Edits to an antibody Fv against holo-[acyl-carrier-protein] synthase

The starting design was an antibody Fv modelled against a helical, glutamate-rich stretch of holo-[acyl-carrier-protein] synthase from Metamycoplasmataceae. All structures and binding effects described here were computed, and none was measured. Residues are numbered sequentially along each chain, without an antibody numbering scheme.

Target: MYNLKMIGVDLTKISRFKNKSEKFAKRILSHEEFEKWEINKDHSFLATRWAIKEAIYKADNNFFEFSKINVKKDNYYWFQNFYISVSHEGDLIIAFVIKKEKNESQN

Starting design: VH: QVQLVQSGAEVKKPGASVKVSCKASGYTFTNYFMHWVRQAPGQGLEWMGRIIPARGATKYAPRLQDRVTMTRDTSTSTVYMELSSLRSEDTAVYYCARSLSREQYYWGQGTTVTVSS VL: DVVMTQSPLSLPVTLGQPASISCKSSQSLVRTDGKSLLNWFQQRPGQSPRRLIYWASNRDSGVPDRFSGSGSGTDFTLKISRVEAEDVGVYYCMQNLYLTWTFGQGTRLEIK

In silico complex, binder last:
Amino acid sequence: MYNLKMIGVDLTKISRFKNKSEKFAKRILSHEEFEKWEINKDHSFLATRWAIKEAIYKADNNFFEFSKINVKKDNYYWFQNFYISVSHEGDLIIAFVIKKEKNESQN
Amino acid sequence: QVQLVQSGAEVKKPGASVKVSCKASGYTFTNYFMHWVRQAPGQGLEWMGRIIPARGATKYAPRLQDRVTMTRDTSTSTVYMELSSLRSEDTAVYYCARSLSREQYYWGQGTTVTVSS
Amino acid sequence: DVVMTQSPLSLPVTLGQPASISCKSSQSLVRTDGKSLLNWFQQRPGQSPRRLIYWASNRDSGVPDRFSGSGSGTDFTLKISRVEAEDVGVYYCMQNLYLTWTFGQGTRLEIK
């Protein structure tokens, strides 16, 4: 599988994102994510999105501008053709992503 | 089902204040923005401001910021808009509206406020 | 502050004919992902406003496909391919990019 950067993992502390400014959040969050963050300014939300986007970047280095990554959540986190899993324990969050790519994909 | 139910019509004299309520149901009140928009008879829509119910944080239209106050009560899922120093030009239908991102907007039924000398 | 300008302000249309409404913003409405945060609302007589279009061109759920939006940046258009009697009302463009709302003046659509 020579053209697949398939997997990215990131581990971070939730408390690292406590009391972050709107300017900091705008560098990380898409516009839709920023609106959601603005509701409570929840540092767990910010930490989770950071961990996911770091993992996405590790799986595909083309995704270096985090504010352009709009991570969706319904039952699961997702973005484009990435499958995303998140777990947390206490102050730690781990994000794991798999880039799913088929030959001749038509995203 | 999402509903926004507003308080009833009001008639006020110039110089008085009015406080309109908007009670939300059918969704998590603290997860959304709440806006106030008014419409004078035969006129267009004018955004007055918004409140973030989770934190009570407000932003007001510059034209109205000296006269408008928005509050909320999370225990009753209700937002309030108070407009002071009323003038005849404040005669309008006042709407509350829920928003978040691209999600569907829901509007209250409107509250008619009449300011007559 | 953002100023939203609509034209025409009054639009008489024959049933079954197309209608087109223009909206111009004094500032770019382009978000960092390239989407323009321009909305179109319909207000039928005696009713609360209803959103038809978001992000310049995306129809809201339940909106007939005869309504379409186009444009980017500062210049936007709402089109109705075939006007029906139920389309009578006032149409507003609105920007929400700056976490505030700004409405255009409105376009009154009437059947002639």

Heavy-chain F33, I52 and A54 gathered around target I39, while heavy-chain R55 formed a salt bridge with target E38. In CDR-H3, heavy-chain L100, S101 and R102 faced the region around target E32 and E35. Light-chain R31 and L37 rested against target H31, light-chain W55 against target E32, and light-chain L99 against target E35. Each candidate was compared with the working design, meaning the best up to that point.

The first candidate, heavy-chain L100R, was predicted to be severely damaging. The leucine had lain against target E35 and K36, and with arginine the antibody could not be placed reliably. A longer, positive side chain may fit poorly beside that lysine, even with a glutamate nearby. The starting design was retained.

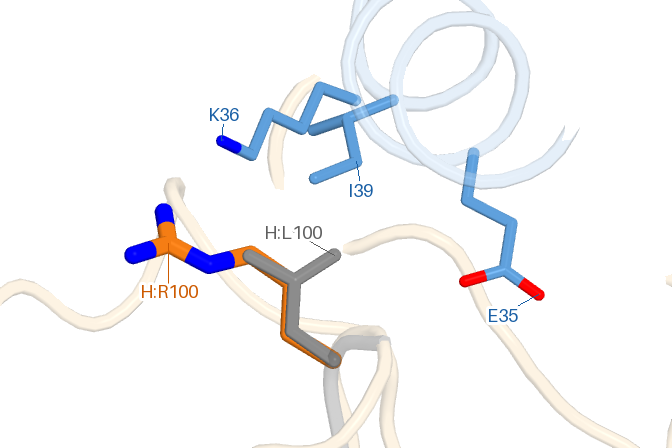
Heavy-chain L100R is shown with target E35, K36 and I39, with the old side chain gray, the new one orange and target residues blue. These views use one predicted model apiece and draw its polar contacts as dashes; only those that persist from model to model count as bonds in the text.

Light-chain T32G was expected to help, and it entered the working design. This CDR-L1 threonine had only grazed target S67 and K68, and glycine stayed at the fringe of those residues and target H31. Such faint contacts do not explain the gain, although glycine may have let the loop settle more comfortably.

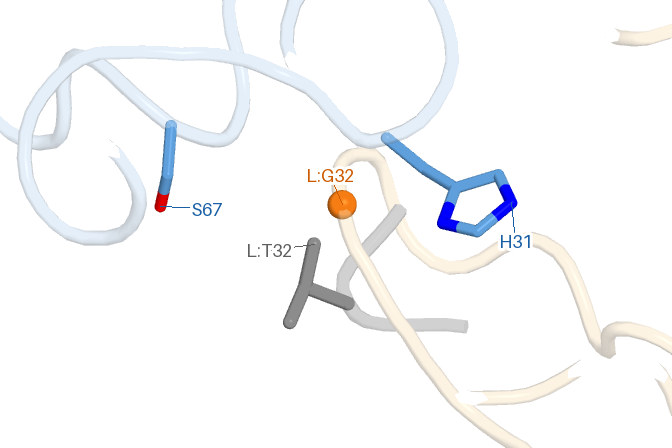
Light-chain T32G is shown beside target H31 and S67.

With heavy-chain S101P, predicted binding was far weaker. Serine had hydrogen-bonded to target E32 and, through its backbone, to target E35, whereas the proline candidate gave no trustworthy bound structure. Proline has no backbone amide hydrogen to donate and restricts loop shape, either of which could explain the loss. The edit was dropped.

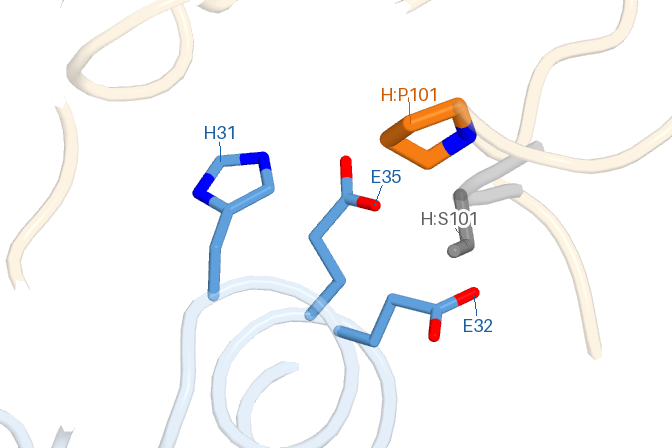
Heavy-chain S101P is laid onto the earlier design's pose, near target H31, E32 and E35.

Heavy-chain S101T was predicted to be advantageous and was carried forward. Threonine gave up serine's contacts with target E32, but kept the backbone hydrogen bond to target E35 and also engaged that glutamate through its side chain. Elsewhere, heavy-chain R50 gained a salt bridge with target E38. Threonine's branched side chain may have held the hydroxyl in a useful orientation.

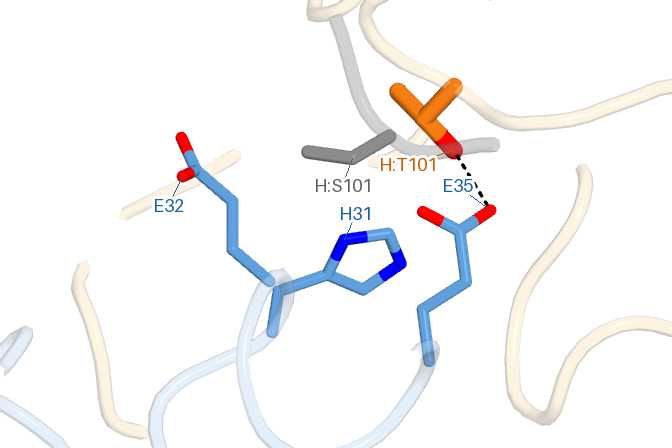
Heavy-chain S101T appears with target H31, E32 and E35.

Heavy-chain I52F was expected to hurt greatly and was set aside. The CDR-H2 isoleucine had nestled against target E38 and I39. No dependable placement emerged with phenylalanine, so the cause is uncertain, but a rigid aromatic ring may have been too large for the space.

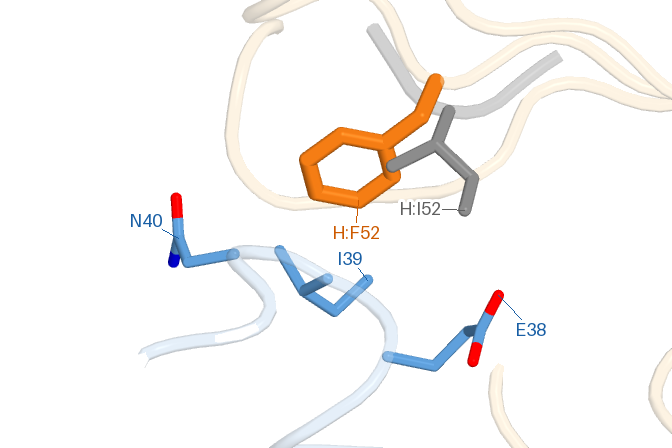
Heavy-chain I52F is overlaid on the earlier design's pose, beside target E38, I39 and N40.

Light-chain Y98D gave stronger predicted binding and joined the working design. In CDR-L3, tyrosine had simply leaned on target K26, whereas aspartate formed a salt bridge with it. Pairing with the lysine's charge was apparently worth more than covering it with a ring.

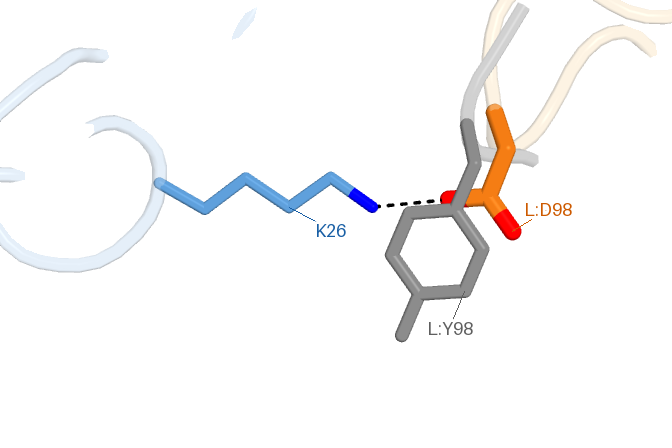
Light-chain Y98D is shown with target K26.

Heavy-chain A54D was predicted to be damaging, so alanine stayed. Contact at this CDR-H2 position moved from target I39 to target N40. Heavy-chain R55 lost its own contact with that asparagine, and salt bridges from heavy-chain R50 to target E38 and heavy-chain K59 to target E22 disappeared. A carboxylate was probably a poor neighbor for the target's hydrophobic isoleucine.

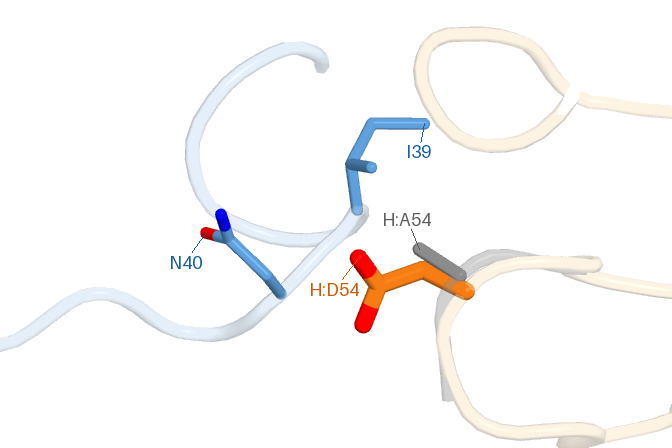
Heavy-chain A54D appears beside target I39 and N40.

Light-chain L99F left predicted binding about the same and was not adopted. The CDR-L3 leucine had touched target F34, E35 and E38. Phenylalanine kept these contacts and reached target H31, but the salt bridge between heavy-chain K59 and target E22 was lost. The gain and loss may have offset each other.

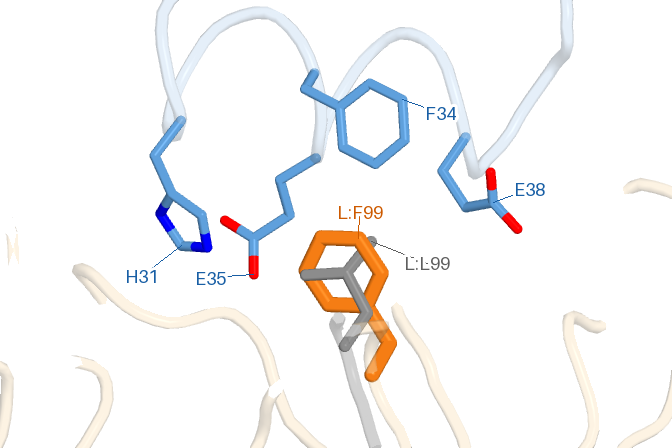
Light-chain L99F is shown among target H31, F34, E35 and E38.

Heavy-chain R102K was predicted to be tolerated, with no clear benefit. Both side chains lay against target E32 and near the like charge of target K72, and lysine made a salt bridge with the glutamate. Either positive residue seemed to suit this mixed environment, and arginine remained.

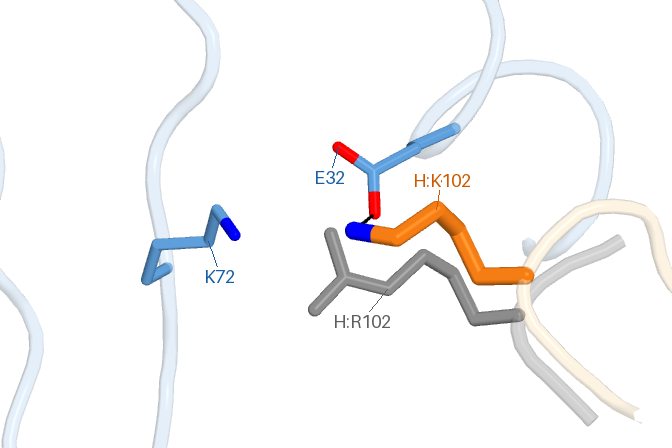
Heavy-chain R102K appears with target E32 and K72.

Light-chain S36A was expected to make little difference. Neither serine nor alanine at this CDR-L1 position made lasting contact with the target, so removing the hydroxyl presumably cost the interface nothing. The working design kept serine.

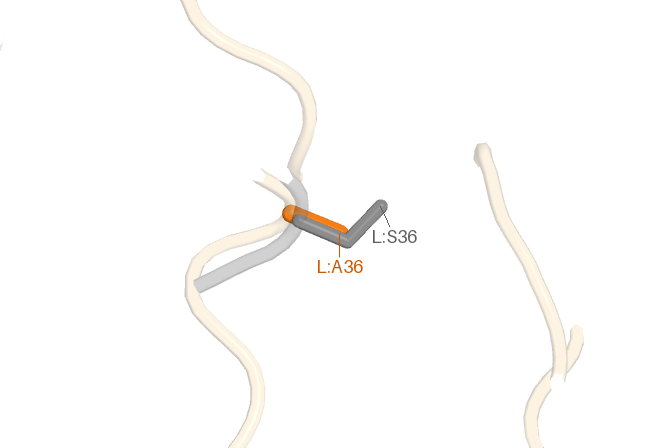
Light-chain S36A is shown with no target residue close enough to draw.

For heavy-chain R55I, predicted binding was much weaker, and the edit was discarded. Besides its salt bridge with target E38, the CDR-H2 arginine had hydrogen-bonded to the backbone of target E38 and I39 and lain along target N40 and K41, despite the lysine's like charge. Isoleucine retained only the contact with target N40. The lost interactions, an awkward fit of the new side chain, or both could have been responsible.

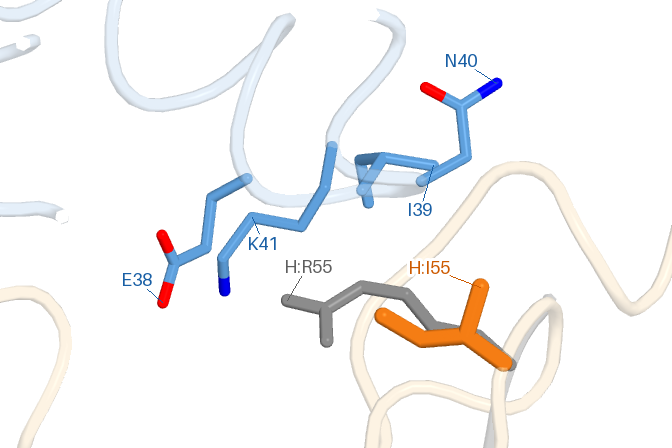
Heavy-chain R55I is shown beside target E38, I39, N40 and K41.

Light-chain D33K was expected to hurt and was left out. The CDR-L1 aspartate had sat against target S30 and hydrogen-bonded to the backbone of target H31, where a loop gives way to a helix. Lysine instead touched target K68, while light-chain L97 gained a backbone hydrogen bond to target H31. Aspartate suits the exposed amide groups at the start of a helix, a role lysine probably could not fill.

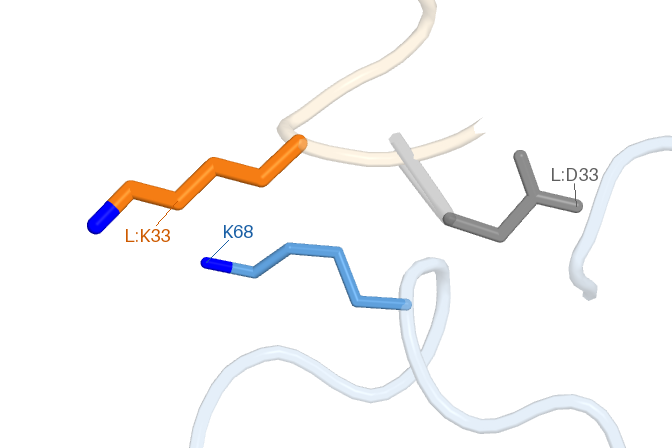
Light-chain D33K appears near target K68, with the old binder laid onto the new pose.

Light-chain R31F was predicted to be advantageous and became part of the working design. The CDR-L1 arginine had held a positive charge near target K26, whereas phenylalanine fitted against target K26, S30, H31 and F34. Light-chain G32 gained a backbone hydrogen bond to target S67, light-chain D33 also reached that serine, and heavy-chain T101 met target H31. The salt bridges from heavy-chain R50 and K59 were lost, as was contact between heavy-chain I52 and target E38. Relief of repulsion and broader packing plausibly outweighed those losses.

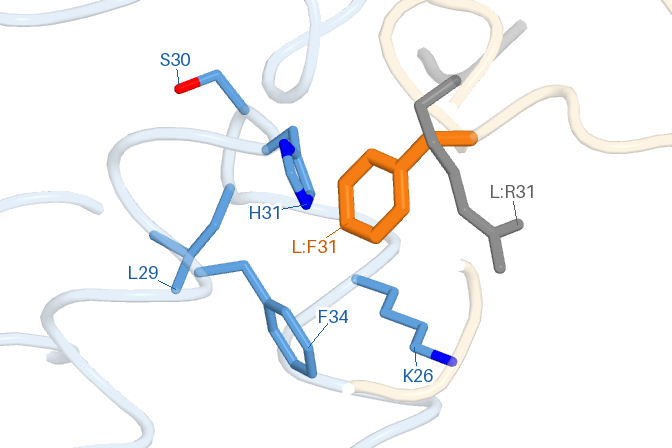
Light-chain R31F is shown with target K26, L29, S30, H31 and F34.

With light-chain L99I, predicted binding was essentially unchanged. Isoleucine touched target F34 and E38 just as leucine had, although heavy-chain R102 lost a salt bridge it had by then formed with target E32. Together with the phenylalanine result, this suggested a position open to several hydrophobic shapes. Leucine was kept.

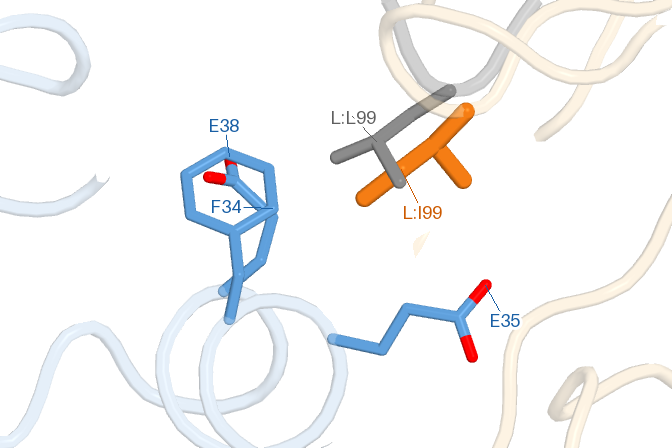
Light-chain L99I appears beside target F34, E35 and E38.

Heavy-chain N31E was expected neither to help nor to hurt, and was not carried forward. Asparagine and glutamate at this CDR-H1 position each only brushed target I39, so the added charge seemingly found no partner.

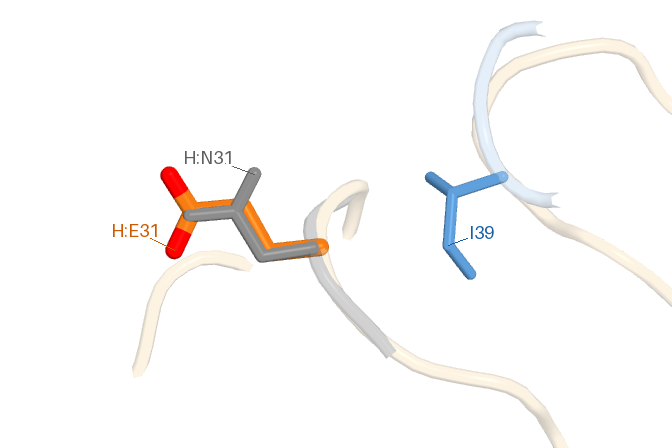
Heavy-chain N31E is shown near target I39.

Heavy-chain R55L was predicted to be tolerated, about level with the working design, which kept arginine. Leucine lost the salt bridge and the hydrogen bonds to the target backbone, but rested against target I39 and N40 and removed the like charge beside target K41. Lost polar contacts alone therefore seem unlikely to explain the isoleucine result. Leucine branches farther from the backbone and may have fitted better, although light-chain R31F had also been added between those candidates.

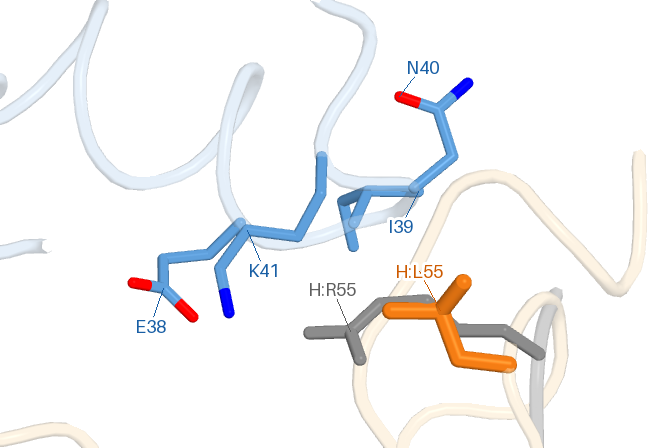
Heavy-chain R55L appears with target E38, I39, N40 and K41.

The best design overall combined heavy-chain S101T with light-chain R31F, T32G and Y98D. Its predicted binding was far stronger than that of the start, and its interface was modelled with confidence.

Final design: VH: QVQLVQSGAEVKKPGASVKVSCKASGYTFTNYFMHWVRQAPGQGLEWMGRIIPARGATKYAPRLQDRVTMTRDTSTSTVYMELSSLRSEDTAVYYCARSLTREQYYWGQGTTVTVSS VL: DVVMTQSPLSLPVTLGQPASISCKSSQSLVFGDGKSLLNWFQQRPGQSPRRLIYWASNRDSGVPDRFSGSGSGTDFTLKISRVEAEDVGVYYCMQNLDLTWTFGQGTRLEIK

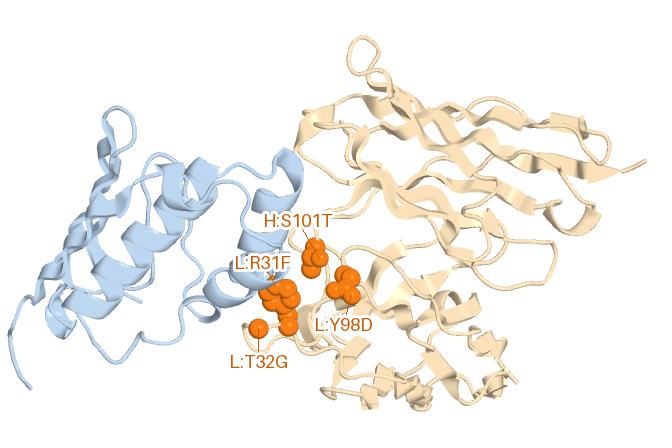
The whole final complex is shown with the target pale blue, the binder pale orange and side chains that differ from the start as orange spheres.

On the light chain, the predictions favored an aromatic ring at position 31 against target K26, S30, H31 and F34, glycine at 32, aspartate at 33 to meet the backbone of target H31, and aspartate at 98 to pair with target K26. Light-chain 99 accepted each hydrophobic residue tried, while edits at peripheral light-chain 36 and heavy-chain 31 changed little.

On the heavy chain, they favored threonine at 101 to hydrogen-bond with target E35, and compact nonpolar residues at 52 and 54 around target I39. Heavy-chain 102 accepted arginine or lysine beside target E32, and heavy-chain 55 accepted arginine or leucine. The predictions argued against heavy-chain F52, D54, I55, R100 and P101, and against positive charge at light-chain 31 or 33. Despite the site's many glutamates, they favored matching each side chain to its immediate neighbors over simply adding positive charge.